# Side-chain replacements in a minibinder against a Methylococcaceae transmembrane protein

The target was a transmembrane protein from Methylococcaceae.

Target sequence: MFSTLKALPGFTLALLMYLVAPTAYEQGLGEDTLKALYSYKFALFTDWPVTKLNDSNNTFGFCIIGRNPFGQAALDTIQDKPVKNKPIQIEVFNSGVLSEASLNHCHIAYISHSESQNLPTLLSRLHPLPILTISDISNFSAHGGMITLVKSGEHIQFQINPNAVNEAGLSISSKIIELATLVNTTPR

Starting binder sequence: MKKKKYGEILDEYLDKLDLTSEERNYYFLKMISSGDFKKMVDELEKSKSKEEAKKIIEKYIKKYKK

Predicted starting complex, target first:
């Protein structure tokens, strides 16, 4: 009858006080999981040039540049989900050894916070390529990146630089644009 | 005991609805960016039945279908 009683997992917050230990519950936000899911879902609403999608590599490249900010559980949420009828291939690159051949396989470049000091150099290199750039580095899109993920209390908002998107030959759905804060930077 | 992350909770509940893939992914982005996801999760954790949980999710989804 009450099948939903089992929907109250052991943390039902009945609540032995020990079940409300702050550190255990405060980790429930799943911030890295949300950022991975955001990145995947942005790809579903983005269009790449046909030449980028029809290259000889039959995977959708999710490239992480710098120190990988995602735990395995976060990556597991997206690794089996295809994009544009292609299986996702997740790779982590050190920016110092990032080759043009490696970039040719990337459709998304998630720029780790570890690249903050290298960001101008990295963006000048990525900017003309048909690669969706995403980061949580502060003001990433104001500095020429495409999408900045901004934590605001209990939710994640995002900023989009539409000029950067256009100059890379990408198109983001107007439905997603309506959810974003738009950032128009002066071209460099 | 198990502890669910907010992202996993939202995905799990959206997968139970009869929505297209595009609708599920759009609602995910919209709910997280607006802050409604946290509110919905808090209500779901207090729900006592599957029927009550469904009504809660439908309330939040209804805000965005127009």
């Amino acid at each position: 009858m009450f099948s939903t009683l089992k929907a109250l997992p052991g943390f039902t917050l009945a609540l032995l006080m020990y079940l409300v230990a702050p550190t255990a519950y405060e980790q429930g936000l799943g911030e890295d999981t949300l950022k991975a899911l955001y990145s995947y879902k942005f790809a579903l609403f983005t269009d790449w040039p046909v030449t980028k999608l029809n290259d000889s590599n039959n995977t959708f490249g999710f490239c992480i540049i710098g120190r990988n900010p995602f735990g395995q559980a976060a990556l597991d949420t997206i690794q089996d989900k295809p994009v544009k009828n292609k299986p996702i291939q997740i790779e982590v690159f050190n920016s110092g050894v990032l080759s043009e051949a490696s970039l040719n396989h990337c459709h998304i470049a998630y720029i780790s916070h570890s690249e903050s000091q290298n960001l101008p150099t990295l963006l000048s290199r990525l900017h003309p390529l048909p690669i969706l750039t995403i980061s949580d580095i502060s003001n990433f899109s104001a500095h020429g990146g495409m999408i900045t993920l901004v934590k605001s209390g209990e939710h994640i908002q995002f900023q989009i630089n539409p000029n950067a998107v256009n100059e890379a030959g990408l198109s983001i759905s107007s439905k997603i644009i309506e959810l974003a804060t738009l950032v128009n930077t002066t071209p460099r | 005991m198990k502890k669910k992350k907010y992202g996993e909770i939202l995905d799990e509940y959206l997968d139970k609805l009869d929505l297209t893939s595009e609708e599920r992914n759009y609602y995910f982005l919209k709910m997280i960016s607006s802050g409604d996801f946290k509110k919905m999760v808090d209500e779901l954790e207090k729900s006592k039945s599957k029927e009550e949980a469904k009504k809660i999710i439908e309330k939040y989804i209804k805000k965005y279908k127009k």

All structures and effects on binding were predicted by computation rather than measured.

## 1. E22D and I32M

In the binder's second helix, E22 lay against target F45 and formed a salt bridge with target K175, while I32 touched target L34, Y38 and I156. With E22D and I32M, predicted affinity was essentially unchanged, and the starting sequence remained the working design. In a shifted pose, D22 lost the salt bridge and only grazed F45, and M32 lost I156. Those contacts therefore seemed dispensable here.

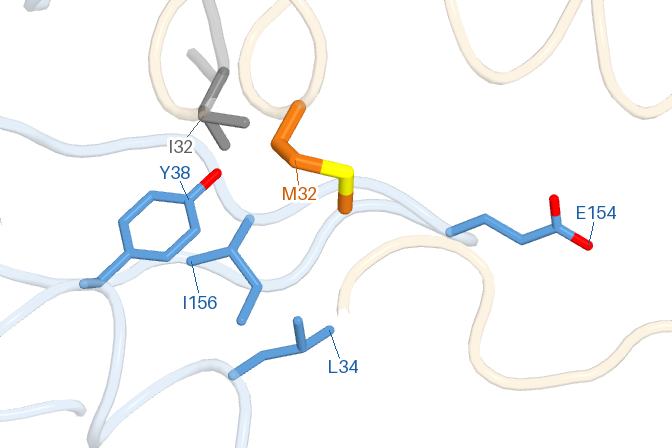
I32M near target L34, Y38, E154 and I156, with the old side chain gray, the new one orange and target residues blue. Only one of the repeated predictions is pictured each time, with dashes for its possible hydrogen bonds; the text follows the consensus of the predictions, so the two can differ.

## 2. K3M and D11K

K3M replaced a loop lysine resting on target Y25, and D11K reversed a first-helix charge paired with target K41. The variant was predicted to bind worse and was dropped. It could not be placed reliably on the target. Repulsion between binder K11 and target K41 was a plausible cause, although the replacements were not separated.

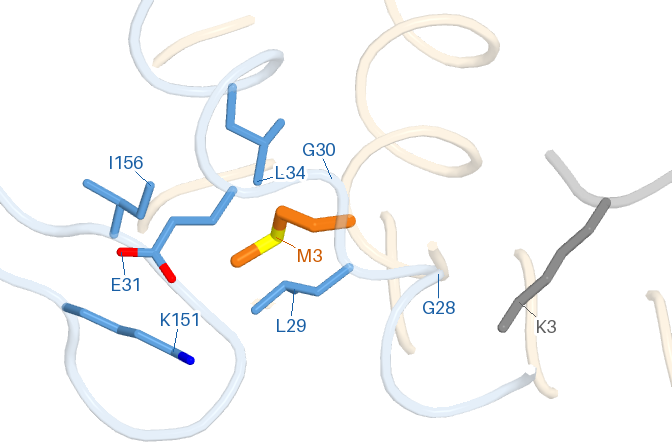
K3M overlaid on the earlier pose, with target G28, L29, G30 and E31.

## 3. K38R and S47I

Binder K38, in the third helix, touched target E154, whereas loop residue S47 had no stable partner. K38R and S47I left predicted affinity about level and were not kept. The pose shifted, with R38 still against E154 and I47 just brushing target V20. Exchanging one long positive side chain for another apparently added little.

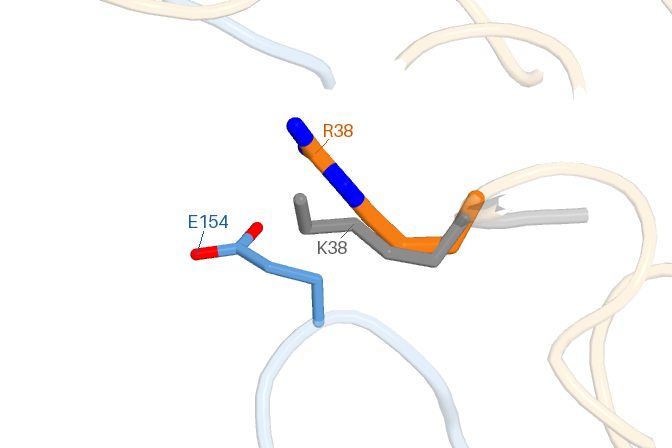
K38R beside target E154, with the old binder overlaid on the new pose.

## 4. F28M, L29Q and I32V

These replacements altered the hydrophobic face of the second helix. Binder F28 had touched target L37 and K41; binder L29, target Y38, K41 and F45; and binder I32, target L34, Y38 and I156. Predicted affinity fell sharply, so the working design stood. No dependable pose emerged. Burying a polar glutamine among aromatic rings may have been costly, but its share of the loss was unknown.

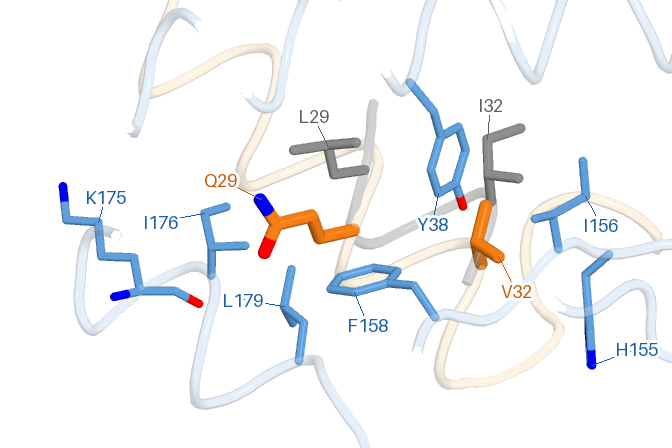
L29Q and I32V overlaid on the earlier pose, with target Y38, I156, F158 and I176.

## 5. K3L and E22Y

K3L changed the lysine beside target Y25, and E22Y put an aromatic ring where glutamate had met target F45 and K175. This pair was set aside because predicted affinity fell. The binder's placement was uncertain. Since the first variant had lost the K175 salt bridge without penalty, tyrosine's bulk or the missing negative charge seemed a likelier cause than that bridge alone.

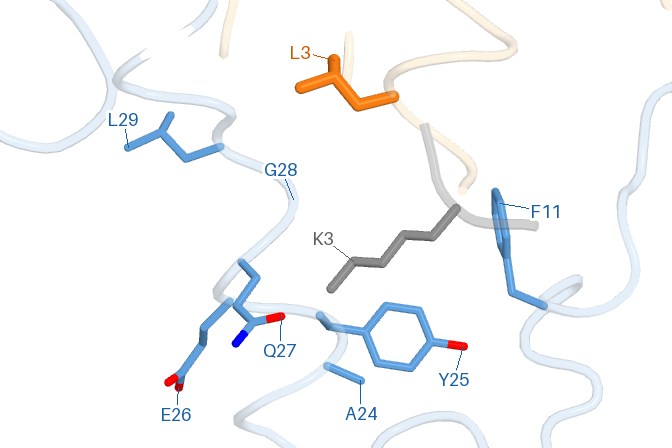
K3L overlaid on the earlier pose, with target Y25, E26, Q27 and G28.

## 6. Y26S and S47F

Y26S removed a second-helix ring that lay against target F45, K175 and L179, while S47F enlarged a loop residue with no lasting contact. The variant was predicted to bind much worse and was discarded. It gave no reliable complex. Serine probably could not cover the nonpolar surface beneath the tyrosine, though S47F may also have contributed.

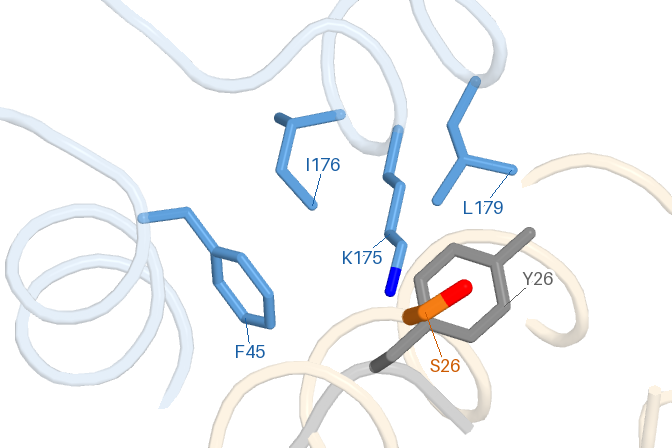
Y26S overlaid on the earlier pose, with target F45, K175, I176 and L179.

## 7. L29I, S33K and E45K

L29I reshaped the binder residue touching target Y38, K41 and F45. S33K lengthened one that touched target F158 and shared a backbone hydrogen bond with target Y38, and E45K reversed a third-helix charge with no stable partner. Predicted affinity rose, and this variant became the working design.

In the shifted pose, I29 left Y38 but reached target F158 and I176. K33 added hydrogen bonds to target Q157 and contact with L179, and K45 met target Y25. Elsewhere, binder S34 gained a backbone hydrogen bond to target H155, and binder K38 a salt bridge to target E154. Broader coverage of the target's strand and neighboring hydrophobic residues likely helped, though no single replacement could be credited.

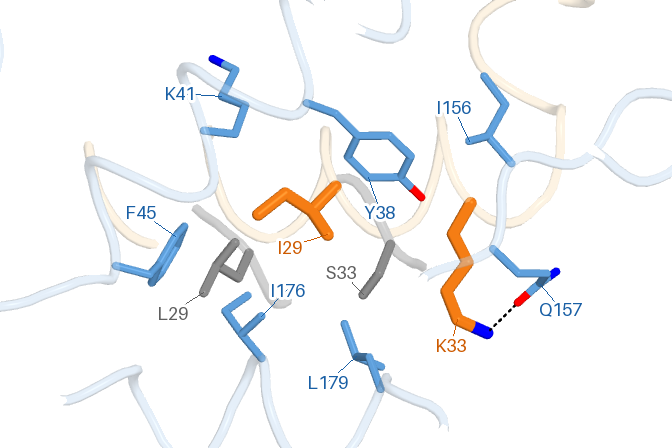
S33K and L29I with target Y38, F45, Q157, I176 and L179.

## 8. N25F and V41T

Binder N25, in the second helix, hydrogen-bonded to target K41 and touched L44 and F45; third-helix V41 rested on target L29. N25F with V41T lowered predicted affinity and was not retained. The binder adopted a different pose, with F25 against target Y38, K41, F45 and I176, and T41 without a steady partner. The ring could not supply asparagine's hydrogen bond and may have forced the rearrangement.

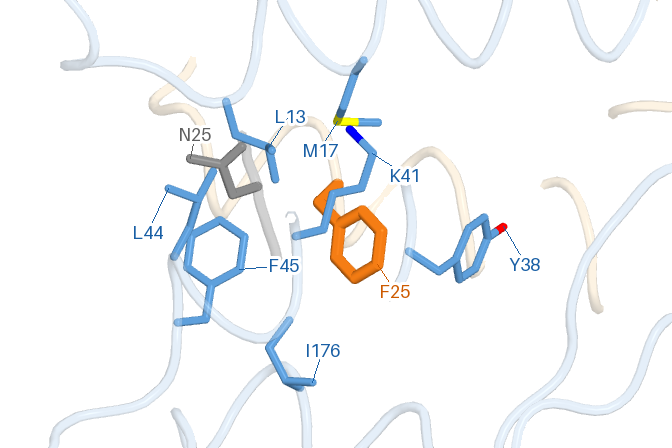
N25F with target Y38, K41, L44, F45 and I176.

## 9. G7M, L10A and I32N

G7M and L10A changed first-helix residues that had no consistent target contact, and I32N made the position beside target L34 and Y38 polar. The result was predicted to bind worse, leaving the working design in place.

M7 reached target L29, and N32 hydrogen-bonded to target Y38, H155 and I156. However, as the pose shifted, binder I29 lost target I176, and other hydrogen bonds were both made and broken. The new bonds may not have repaid the cost of burying an amide, and L10A may have loosened the binder's own packing.

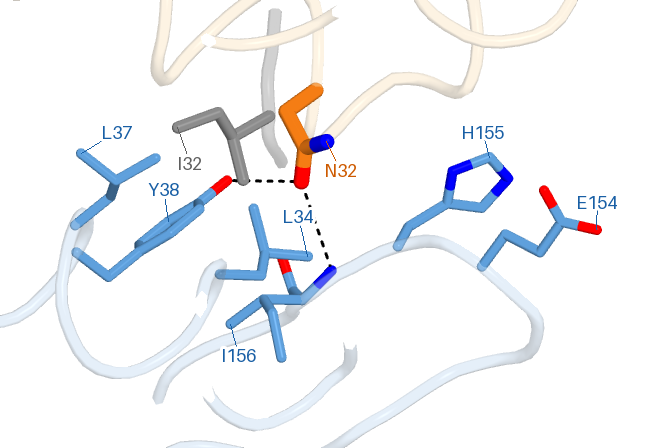
I32N with target L34, Y38, H155 and I156.

## 10. K3P and K33R

K3P altered a loop residue that no longer held the target, and K33R replaced the lysine engaging target Y38, Q157, F158 and L179. The variant was predicted to bind better, and both replacements were carried forward. R33 traded the hydrogen bonds to Q157 for one to the L179 backbone, while binder K38 lost its salt bridge. Arginine's broad hydrogen-bonding group may have suited this site, but P3, though still out of contact, could have helped by stiffening its loop.

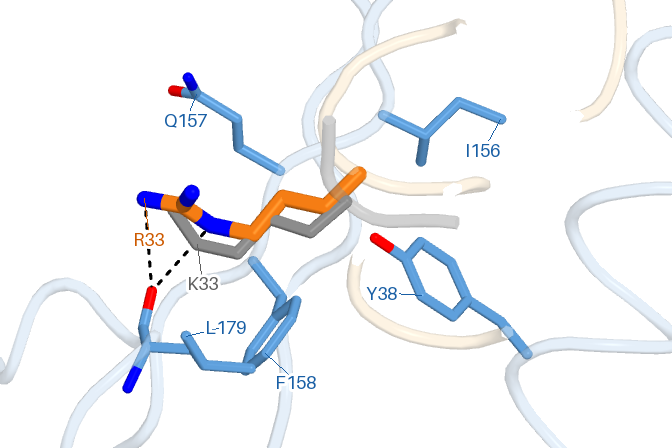
K33R with target Y38, Q157, F158 and L179.

## 11. P3E and F28I

Binder P3 had no stable partner, and F28 now lay against target K41. After P3E and F28I, predicted affinity hardly moved, so neither was adopted. E3 reached target G28 and L29, I28 kept the K41 contact, and binder K30 lost target L179. The gains and losses may have cancelled, and an aromatic ring at binder position 28 appeared unnecessary in this setting.

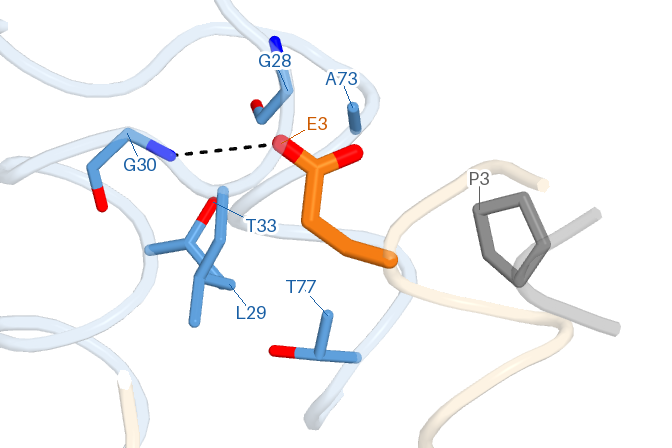
P3E with target G28, L29 and G30, the old binder overlaid on the new pose.

## 12. D11E and I32A

D11E lengthened an aspartate that by now lacked a steady target contact, and I32A trimmed the side chain against target L34 and Y38. Predicted affinity rose markedly, making this the working design.

E11 formed salt bridges with target K41 and K81. A32 touched target Y38, made a backbone hydrogen bond to it, and paired backbone to backbone with target I156. Binder K5 met target G30 and binder Y6 bonded to the backbone of target G28, although the S34 bond and V41 contact of the binder were lost. Alanine plausibly let the helix settle closer while glutamate's extra length reached both lysines, but these effects were not isolated.

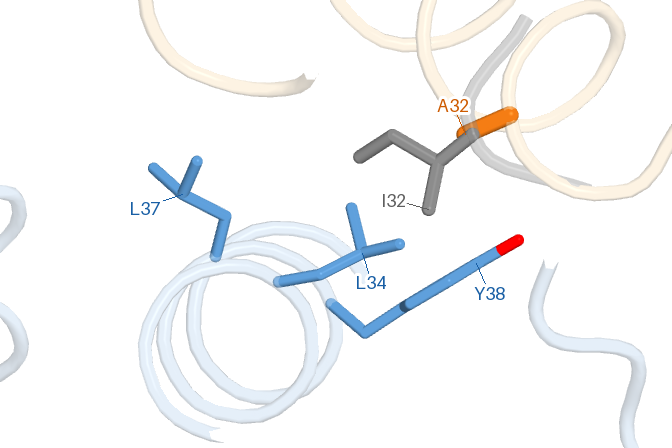
I32A with target L34, L37 and Y38.

## 13. P3A, E11D and E22R

P3A changed a residue grazing target E26, E11D shortened the acid bridging target K41 and K81, and E22R reversed the charge beside target F45 and K175. A large fall in predicted affinity ruled the variant out. D11 lost both bridges, and binder K5 and Y6 lost their contacts with target G30 and G28. R22 kept F45 but bonded to target S173 in place of K175. Poorer pairing with the target's lysines was the likely cause.

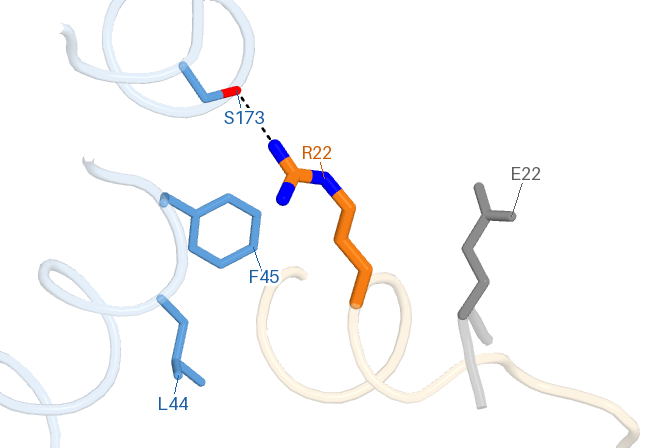
E22R with target L44, F45 and S173, the old binder overlaid on the new pose.

## 14. N25Q, Y26L and A32P

All three replacements lay in the second helix. N25 had engaged target K41, L44 and F45; Y26, target F45, K175, E178 and L179; and A32, target Y38 and I156. The variant was predicted to bind far worse and was abandoned. No trustworthy pose was obtained. Proline, which lacks a backbone NH, may have distorted the helix, and losing the tyrosine ring could have compounded this.

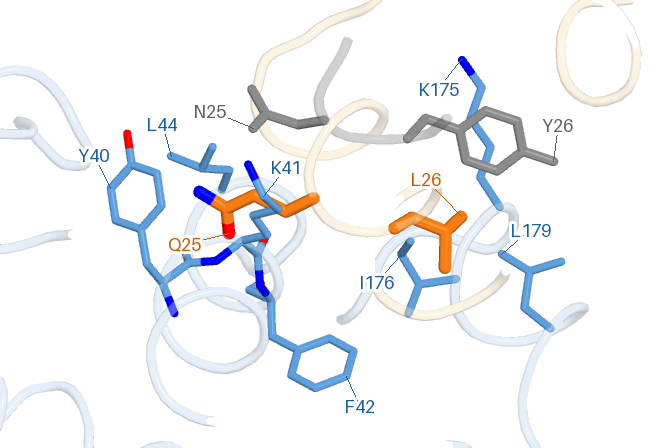
N25Q and Y26L overlaid on the earlier pose, with target K41, L44, K175 and L179.

## 15. E11K and I29L

E11K reversed the charge facing target K41 and K81, while I29L restored leucine where isoleucine touched target Y38, K41, F45, F158 and I176. Predicted affinity dropped steeply, and the working design was retained. As with D11K, the binder's placement became uncertain. Repulsion between lysines seemed the likelier explanation, since the starting design had accommodated leucine.

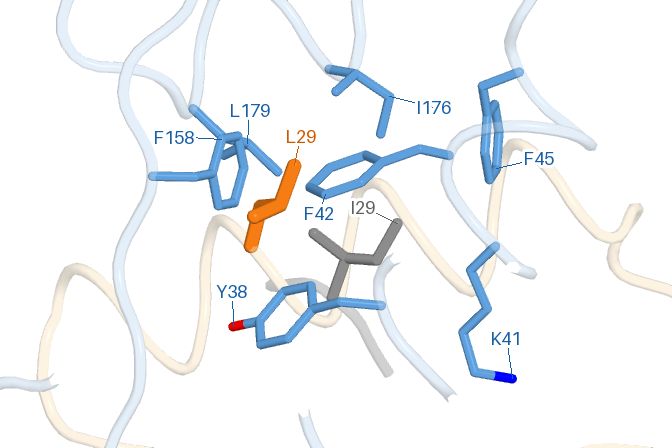
I29L overlaid on the earlier pose, with target Y38, K41, F45, F158 and I176.

## 16. E11D and F37Y

E11D again shortened the partner of target K41 and K81, and F37Y added a hydroxyl to a third-helix ring touching target L29 and H155. This variant was predicted to bind much worse and was not kept. Y37 exchanged H155 for target L34, D11 held neither lysine, and binder K5 and Y6 again lost target G30 and G28. Contacts regained by binder S34, K38 and V41 evidently did not compensate. The resemblance to variant 13 suggested that length mattered at position 11 as well as charge.

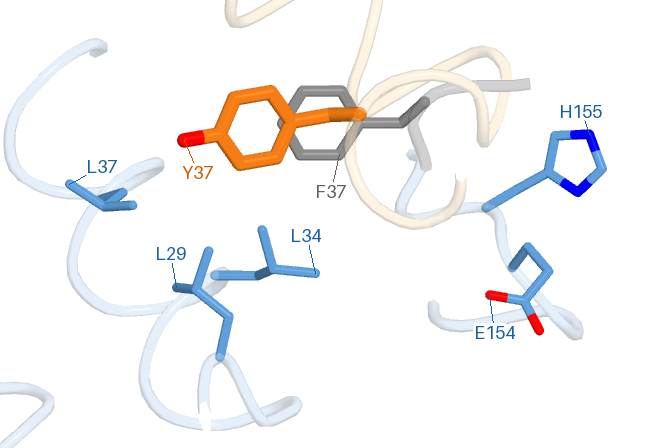
F37Y with target L29, L34 and H155.

## 17. E22L, F28T and A32L

E22L removed the acid beside target F45 and K175, F28T replaced the ring on target L34, L37 and K41, and A32L enlarged the residue next to target Y38 and I156. Predicted affinity fell substantially, and the variant was rejected. L22 touched target L44 and F45, T28 kept only K41, and L32 lay on L34 and Y38 without alanine's backbone bonds. Binder K5 and Y6 also lost target G30 and G28. Leucine at position 32 may have held the helix away, adding to the reduced packing at 28.

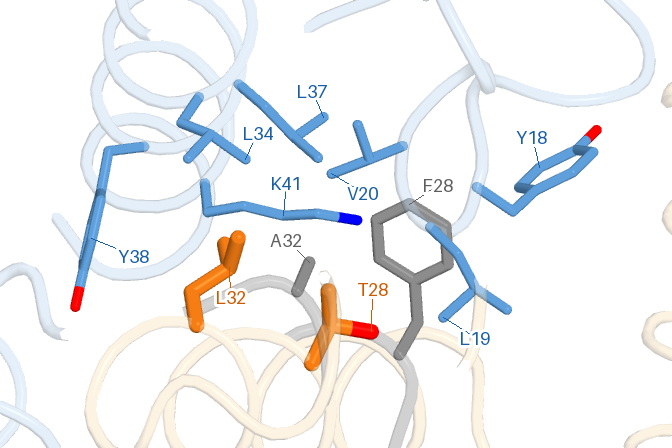
A32L and F28T with target L34, L37, Y38 and K41, the old binder overlaid on the new pose.

## The final design and the target's preferences

Variant 12 was the best overall, carrying K3P, D11E, L29I, I32A, S33R and E45K relative to the start. It was predicted to bind far better than the starting design, with a confidently modelled interface.

Final sequence: MKPKKYGEILEEYLDKLDLTSEERNYYFIKMARSGDFKKMVDELKKSKSKEEAKKIIEKYIKKYKK

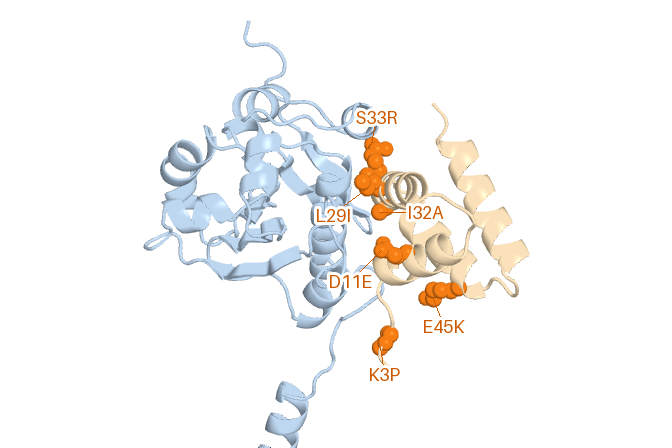
The final complex, with the target pale blue, the binder pale orange and side chains that differ from the start as orange spheres.

The predictions favored a second helix that covered the target's nonpolar surface: tyrosine at binder position 26 against target F45 and L179, a hydrophobic residue at 28, and isoleucine at 29 among target Y38, F45, F158 and I176. They also favored a small alanine at 32, allowing backbone pairing with target I156. Around this core, the preferred side chains were polar: glutamate at 11 to reach target K41 and K81, an acid at 22 near target K175, asparagine at 25 to bond with target K41, and arginine at 33 to reach the backbone of target L179. Binder positions 3, 38 and 47 tolerated some variation.

The predictions disfavored variants with lysine at 11, or with aspartate there once glutamate's bridges had formed. The same held for those with a non-acidic residue at 22, a larger one at 25, no ring at 26, a polar one at 28 or 29, or asparagine, proline or leucine at 32. Because every variant combined replacements, each of these positional preferences remained an inference.